The binder in this study, an antibody Fv, covers two helices and their connecting loop on a histidine kinase from Azospirillum. The surface mixes small and nonpolar side chains with charged glutamates and arginines.

Target sequence: MILMSADNPAGRKLEDLLPQIAGEVEAKTLKIAADPRPVARRVAENNARIVKLLEEAETLQRASLEALASIGPDEGPLGAPRIGSAA

Starting design: VH: QVQLQQSAAELARPGASVKMSCKASGYTFTRHMMHWVKQRPGQGLEWIGYIIPDDGKTEYNQNFKDKTTLTADKSSSTAYMQLNSLTSEDSAVYYCARADHILRLDYWGQGTLVTVSA VL: DIVLTQSPASLAVSLGQRATISCRASESVSDEGMKFLNWFQQTPGQPPKLLIYGASELESGVPARFSGSGSGTDFSLNIHPMEEDDTAMYFCQQNLSTKFTFGGGTKLEIK

Folding the sequences together gives this model.
Amino acid sequence: MILMSADNPAGRKLEDLLPQIAGEVEAKTLKIAADPRPVARRVAENNARIVKLLEEAETLQRASLEALASIGPDEGPLGAPRIGSAA
Amino acid sequence: QVQLQQSAAELARPGASVKMSCKASGYTFTRHMMHWVKQRPGQGLEWIGYIIPDDGKTEYNQNFKDKTTLTADKSSSTAYMQLNSLTSEDSAVYYCARADHILRLDYWGQGTLVTVSA
Amino acid sequence: DIVLTQSPASLAVSLGQRATISCRASESVSDEGMKFLNWFQQTPGQPPKLLIYGASELESGVPARFSGSGSGTDFSLNIHPMEEDDTAMYFCQQNLSTKFTFGGGTKLEIK
């Protein structure tokens, strides 16, 4: 289990992981930036799209965090959930 | 937002050297190549070369190999271009431009005007 | 070096009409379906602005009246309908490798 939750309180926050993963993809892509071969250019194109998708995912996650902040403070993974328990 | 801020216009004498800067913000400086482009007044665009700030790797247009030196300072997120042995042919606007991972020159600085006169 | 030849050097187009700018490369800038030909717009006193990449892909924020086409050695930029803000210099550029070259430019103006 990777993500922080009540079942994994020592896990990682999604909003921290997404930019780290995007950064690693960018760094790998830079290492092939000067390779003119079609397969390298195709991989670089896919990686650029992957980075953009990860940025969009981060934006959505931060929007969710903002929405949760509007109803109460973050009490951490072992604290009371702000949504979902009494639907 | 990505921004490339270039240094002020230079006025120089023939035979001198100038060094201009391109300060990057709004992205991770070490994750992209920085390209440099020359434009003489009323003329087209001429590719000078690039630097990869992460490791200092450079590649130059053959026409600029003995004219220019590209460097970068990771701690200040700034790329530099030095022009040596200036002549009137070096009078131009010089742009820095970021390349993304598919080699698009997607963000450009505002340009630095170099004027070489006796 | 890959030489890019633009034509015409200058073009005047009436508002609302179609402008077409050609770029011919000295060798193919297409490889296995990928097209390494880009278009830039430059208004006076401004840096170049990326309009089209990959021969036909619009850069974010570029109006749909701009379009690109072509493959191999022959490429076109189309502007339809022509608007006053489109008065500028236009450059093609190849990025088949990191050794970029630019076309000589086409001056487009309202007539």

Binder residues are marked HC (heavy chain) or LC (light chain), and all others belong to the target. Numbering runs sequentially along each chain, without an antibody numbering scheme. Each step tests one edit on the current lead, the best design so far. Every structure and outcome here is a computer model's prediction, and none is measured.

## Step 1: HC L103G

What does HC L103G do in CDR-H3?

Prediction: The design is less likely to bind, by the model. The leucine rests against R41, whereas glycine has no side chain and keeps no stable contact. HC H101 picks up a hydrogen bond to E26, apparently too little to replace the lost packing. The starting design remains the lead.

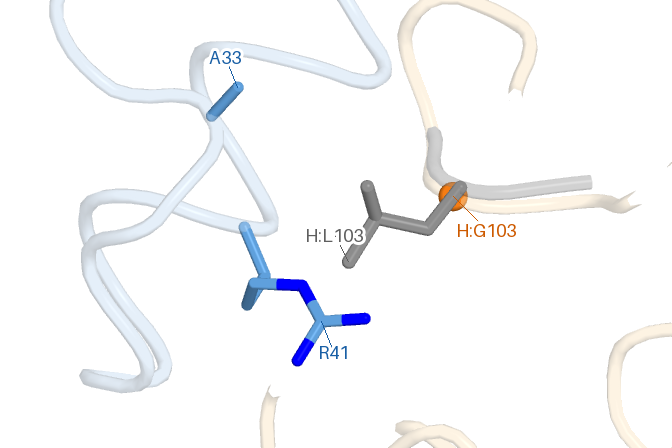
HC L103G near A33 and R41, with the old side chain in gray, the new one in orange and target residues in blue. These views use one predicted model apiece and draw its polar contacts as dashes; the text follows the consensus of the predictions, so the two can differ.

## Step 2: LC F36E

How does LC F36E fare in CDR-L1?

Prediction: Binding is expected to weaken, and the edit is dropped. The phenylalanine ring lies against R41. Glutamate could in principle pair with that arginine, but the model cannot place this variant reliably, so losing the ring's packing is only a plausible explanation.

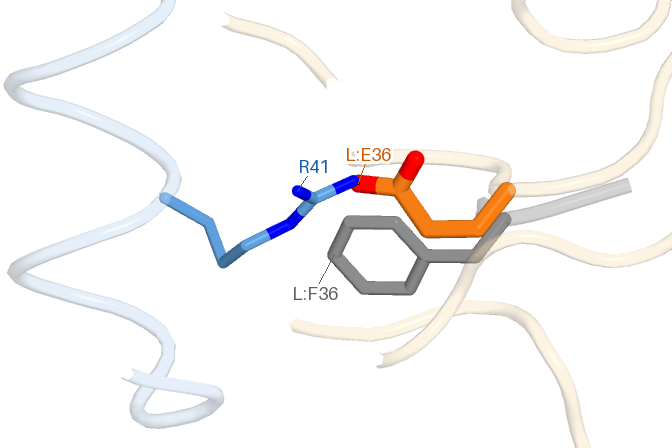
LC F36E beside R41.

## Step 3: HC R31V

What follows from HC R31V in CDR-H1?

Prediction: Predicted affinity decreases sharply, so the arginine stays. It packs against G23 and E26, hydrogen-bonds to the G23 backbone and forms a salt bridge with E26. The variant's pose is uncertain, but a short, nonpolar valine can make neither polar interaction, which probably explains the cost.

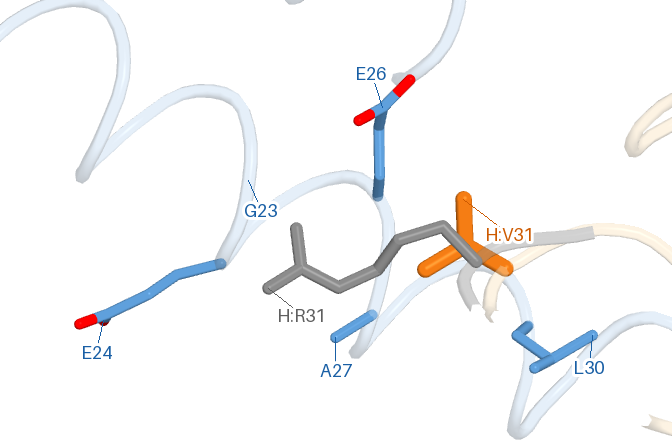
HC R31V with G23, E26, A27 and L30.

## Step 4: HC I102V

Does trimming one carbon with HC I102V matter?

Prediction: The design is predicted to bind more tightly and becomes the current lead. Isoleucine touches E45, while valine touches both A44 and E45, and HC H101 gains a hydrogen bond to E26. The smaller side chain may let CDR-H3 settle more snugly against the target.

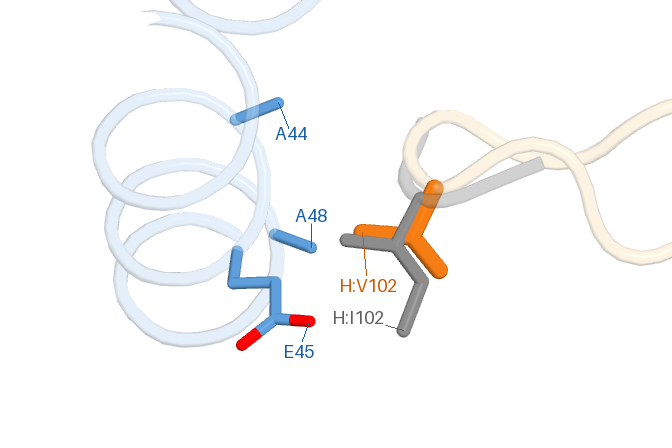
HC I102V facing A44, E45 and A48.

## Step 5: HC L103V

What happens with HC L103V next door?

Prediction: Predicted affinity increases, and the edit is carried forward. Where leucine meets R41, valine meets A44 and E45, and the binder shifts. HC V102 leaves E45 for T29 and L30, HC H101 reaches V51, and LC E32 loses its P38 contact and a salt bridge with R42. Unlike glycine, valine still offers a surface for packing, though the gain may come from the whole rearrangement.

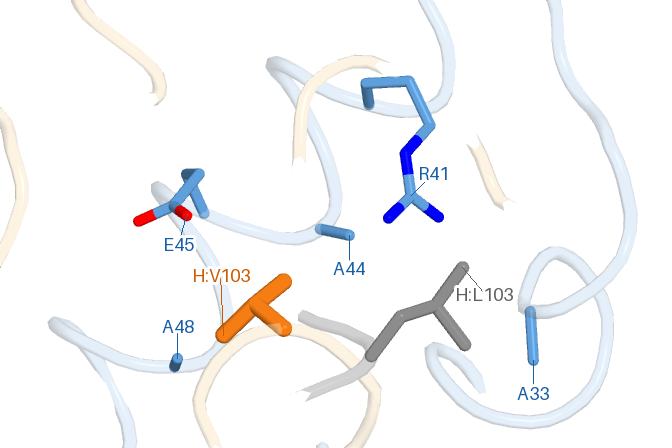
HC L103V among R41, A44, E45 and A48.

## Step 6: HC D54N

What comes of removing a CDR-H2 charge with HC D54N?

Prediction: The modelled affinity holds about level, and the lead stands. Aspartate and asparagine both just graze L30, which has no charge to respond to the swap. A salt bridge appears elsewhere, between LC E59 and K52, without a net benefit.

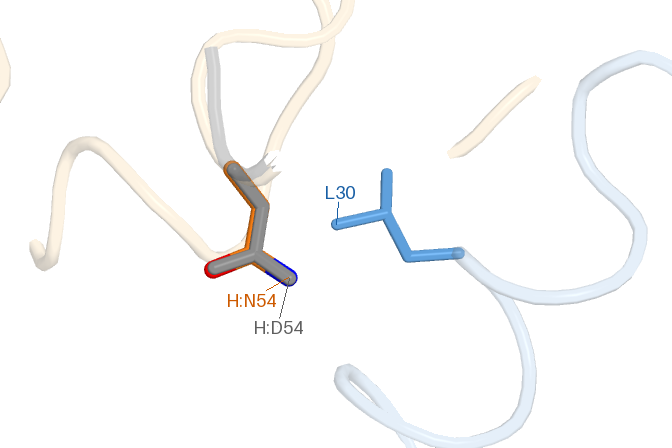
HC D54N near L30.

## Step 7: HC H101N

How does CDR-H3 respond to HC H101N?

Prediction: This edit is predicted to improve binding and joins the lead. Histidine packs against E26, A48 and V51. Asparagine sits against E26 and T29 and hydrogen-bonds to the E26 backbone. HC D100 also gains a salt bridge with K52, while HC I52 loses touch with L30. The compact amide seems well suited to this helix, with the new polar contacts likely outweighing the lost packing.

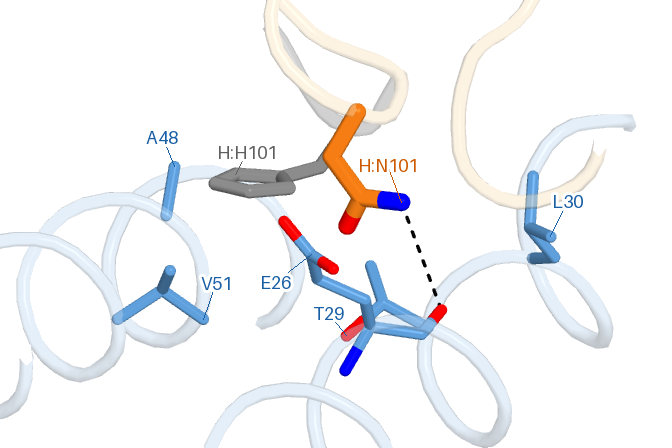
HC H101N with E26, T29, A48 and V51.

## Step 8: HC Y50W

What is the effect of a larger CDR-H2 ring, HC Y50W?

Prediction: The two designs are comparable by the score, so tyrosine stays. It only brushes A33 and A34, whereas tryptophan makes firmer contact with A34. One alanine offers little surface to bury, which may be why the extra contact counts for so little.

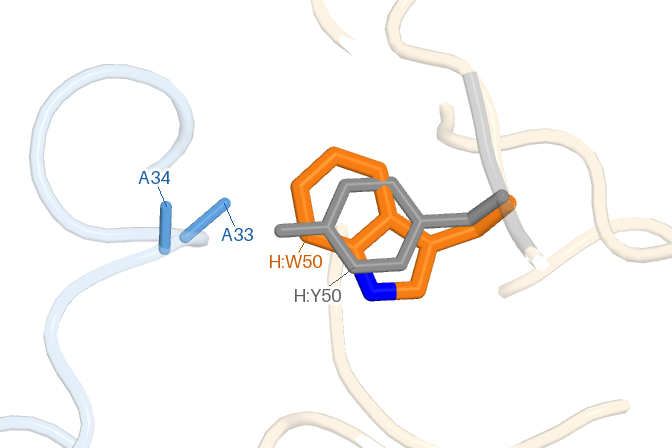
HC Y50W beside A33 and A34.

## Step 9: LC L96E

What does an acid in CDR-L3, LC L96E, bring?

Prediction: The variant is predicted to bind more weakly and is set aside. Both residues hydrogen-bond to R41 through their backbone, but glutamate loses leucine's packing there and forms no salt bridge in return. LC D31 trades P38 for R42, and LC Y53 and LC E59 reach K52. Those gains apparently cannot offset replacing a nonpolar side chain with an unpaired charge.

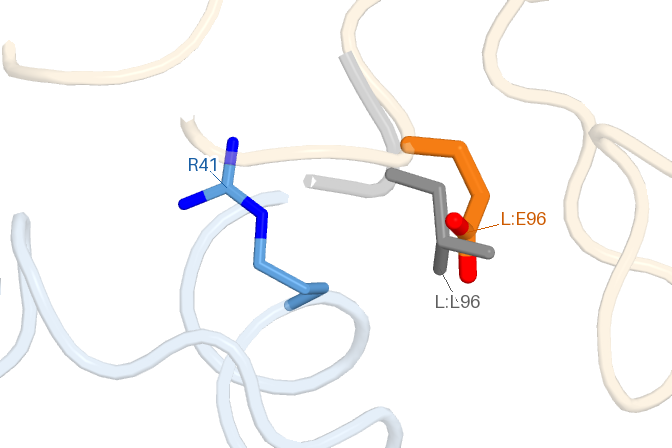
LC L96E next to R41.

## Step 10: LC F36I

Where does LC F36I leave the design?

Prediction: It is far inferior by the score, and the lead is unchanged. In the lead, phenylalanine spans R41, R42 and E45, but isoleucine holds no lasting contact. HC V103 also loses E45 and A48, and LC D31 loses P38, although LC E59 pairs with K52. Being hydrophobic is evidently not enough, and the ring's reach and flat shape probably support the surrounding interface.

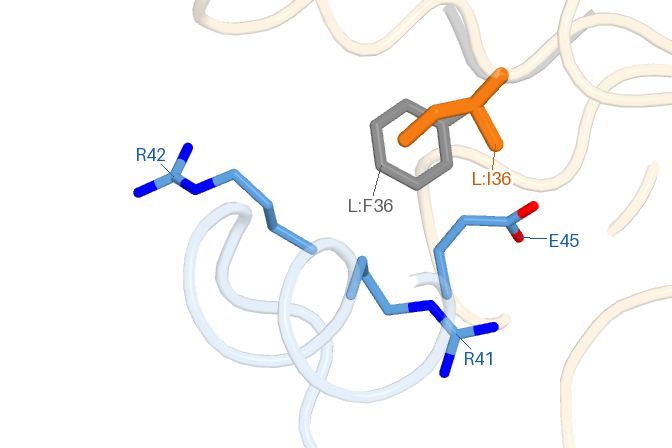
LC F36I with R41, R42 and E45.

## Step 11: HC T30I

Does HC T30I in CDR-H1 make a difference?

Prediction: Predicted affinity barely moves, and the edit is not kept. Threonine and isoleucine each only skim L30. The added hydrophobic surface seems too far out to be useful.

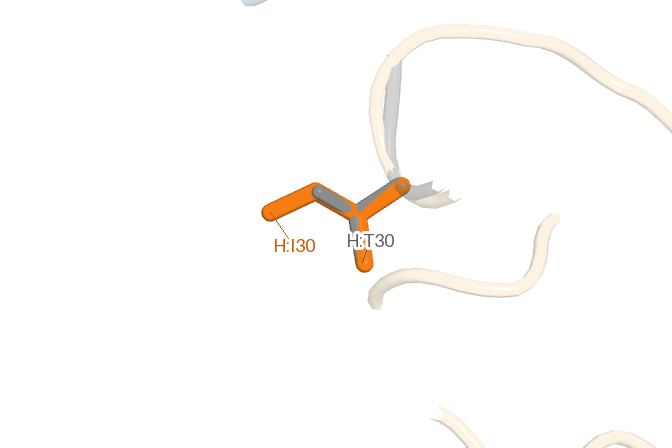
HC T30I, with no target residue close enough to be drawn.

## Step 12: HC Y50H

How about a smaller ring, HC Y50H?

Prediction: The design is about as likely to bind, by the model, and the lead stands. Histidine gives up tyrosine's faint contact with A33 and A34, and LC T98 slips off P36. Neither loss appears to matter much.

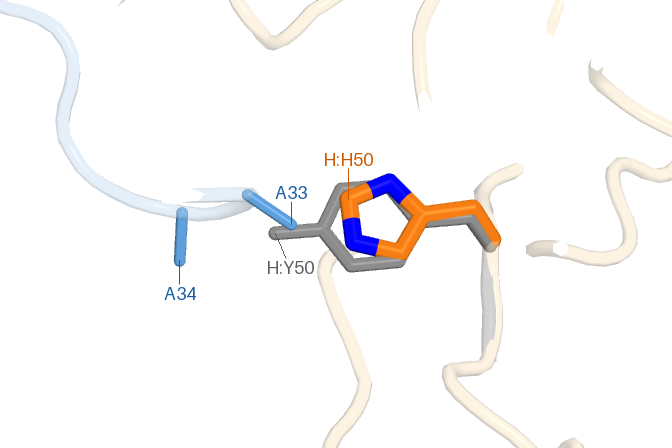
HC Y50H near A33 and A34.

## Step 13: HC Y50N

And with no ring at all, as in HC Y50N?

Prediction: Expected binding is essentially unchanged, so tyrosine is retained. Asparagine makes no consistent contact with the target. With tryptophan, histidine and asparagine all performing like tyrosine, this position seems to contribute little.

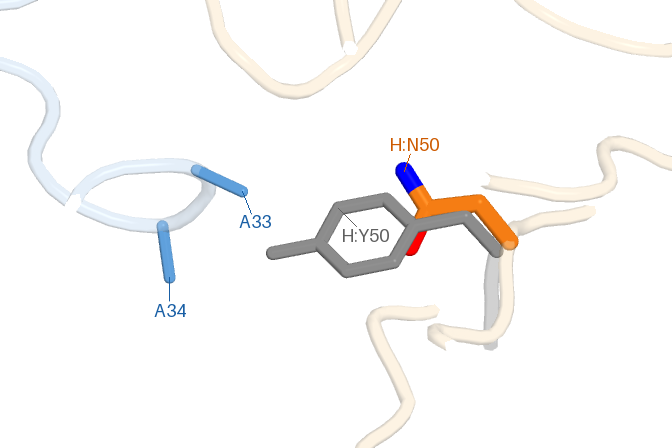
HC Y50N near A33 and A34.

## Step 14: LC L96F

What does an aromatic residue do in LC L96F?

Prediction: The variant is predicted to bind about as tightly as the lead, which keeps its leucine. The backbone hydrogen bond to R41 persists, and side-chain packing moves from R41 to P38. Taken with the glutamate result, this suggests that nonpolar contact helps here and that either partner will do.

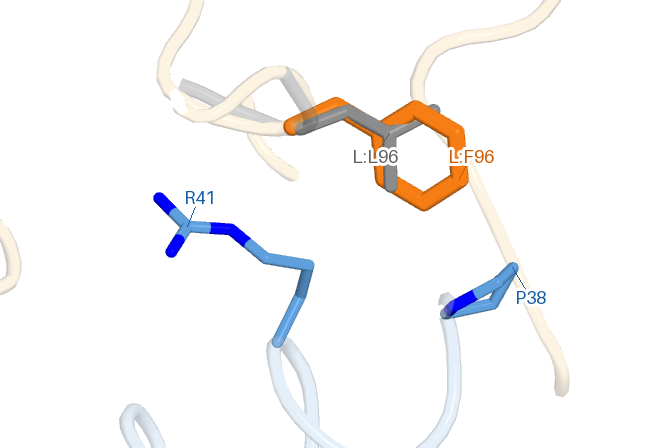
LC L96F with P38 and R41.

## Step 15: LC F36Y

What does one added hydroxyl do in LC F36Y?

Prediction: It is predicted to impair binding and is not adopted. Tyrosine keeps the contacts with R41 and E45 but swaps packing against R42 for a hydrogen bond to its backbone. LC D31 loses P38, and LC M34 loses R42. The hydroxyl may push CDR-L1 out of its close fit, costing more than the new bond returns.

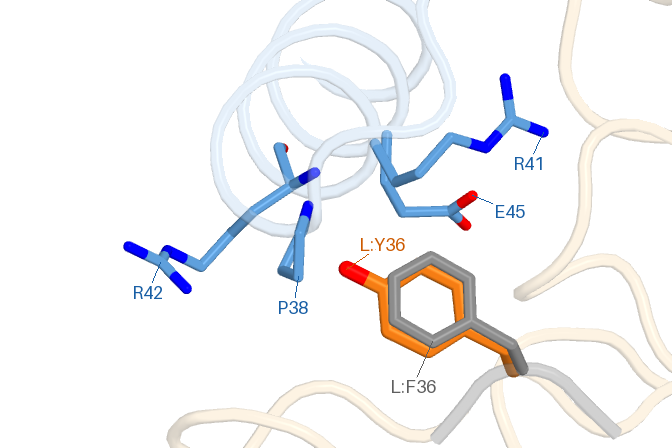
LC F36Y among P38, R41, R42 and E45.

## Step 16: LC E32D

How does a shorter CDR-L1 acid, LC E32D, compare?

Prediction: Modelled affinity stays much the same, and glutamate remains. Both residues lie against R42, and aspartate adds a salt bridge to it. The contacts do not explain why this brings no gain, though LC D31 already pairs with that arginine in the lead.

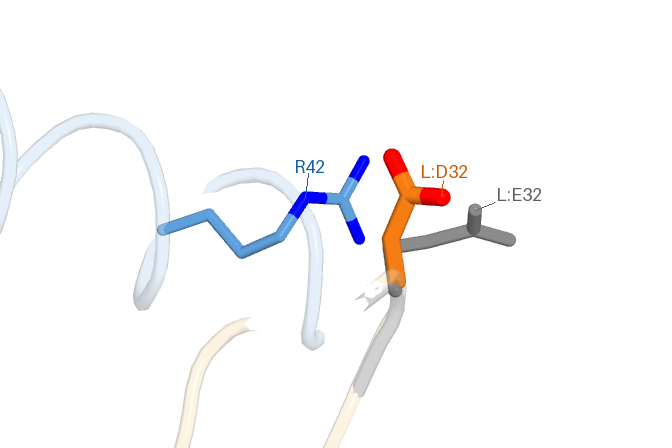
LC E32D beside R42.

## Step 17: HC R31K

What happens when HC R31K exchanges one positive residue for another?

Prediction: Predicted affinity decreases, and the lead keeps arginine. That residue lies along G23, E26 and A27 and hydrogen-bonds to the G23 backbone, while lysine loses all of this and merely grazes L30. Charge alone seems insufficient, and arginine's reach and broad guanidinium group are probably what fit.

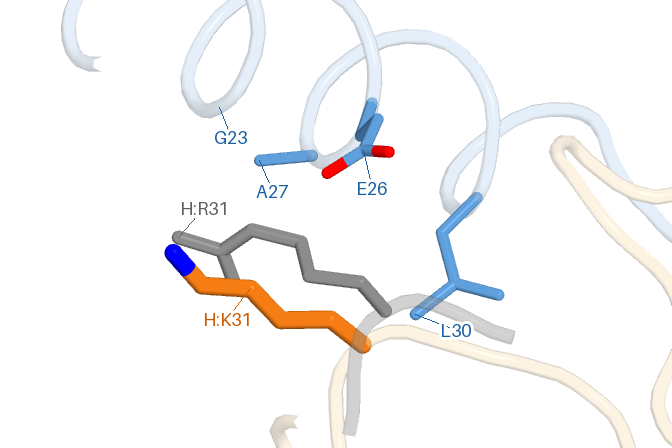
HC R31K with G23, E26, A27 and L30.

## Step 18: HC V102L

What is the result of enlarging a CDR-H3 residue with HC V102L?

Prediction: The design is less likely to bind, by the model, so valine stays. Leucine keeps valine's contacts with T29, L30 and A33 and adds I32 and A44. HC I52 and HC N101 gain some packing too. However, HC N101 loses its hydrogen bond and contact with E26, and HC D100 loses its salt bridge with K52. The extra bulk appears to pull the loop off these polar anchors.

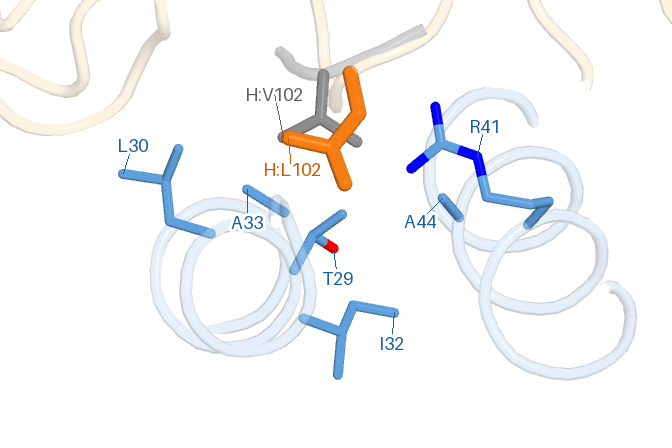
HC V102L among T29, L30, I32, A33 and A44.

## The final design

The best design carries HC I102V, HC L103V and HC H101N, all in CDR-H3. It is predicted to bind far more tightly than the start, and the model is confident in its interface.

Final sequence: VH: QVQLQQSAAELARPGASVKMSCKASGYTFTRHMMHWVKQRPGQGLEWIGYIIPDDGKTEYNQNFKDKTTLTADKSSSTAYMQLNSLTSEDSAVYYCARADNVVRLDYWGQGTLVTVSA VL: DIVLTQSPASLAVSLGQRATISCRASESVSDEGMKFLNWFQQTPGQPPKLLIYGASELESGVPARFSGSGSGTDFSLNIHPMEEDDTAMYFCQQNLSTKFTFGGGTKLEIK

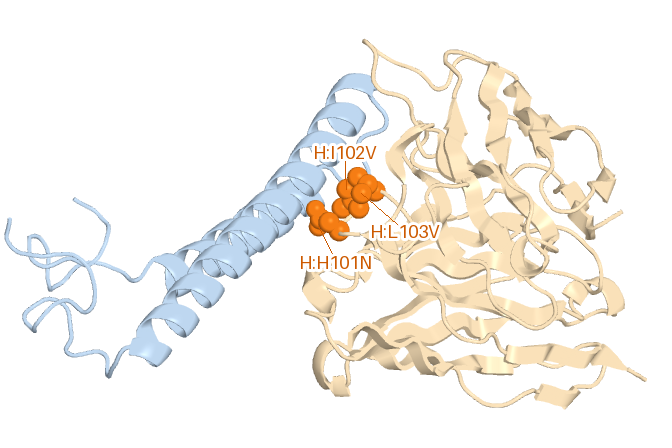
The whole final complex, with the target in pale blue, the binder in pale orange and side chains that differ from the start as orange spheres.

## What this target wants

The predictions favor a compact CDR-H3 across the two helices. That means asparagine at HC 101 to bond with the E26 backbone, valine at HC 102 against T29, L30 and A33, and valine at HC 103 against A44, E45 and A48. Salt bridges from HC D100 to K52 and HC R104 to E45 flank this core, though neither residue is edited directly.

Around it, the model prefers arginine at HC 31 along G23, E26 and A27, and phenylalanine at LC 36 across R41, R42 and E45. Even their close relatives, lysine and tyrosine, fall short. LC 96 does best with a nonpolar side chain, while HC 30, HC 50, HC 54 and LC 32 tolerate the edits tried.

The predictions argue against extra bulk at HC 102, glycine at HC 103, and glutamate at LC 36 or LC 96, even with R41 nearby. On this surface, an added contact seems worthwhile only if the neighboring residues keep their fit.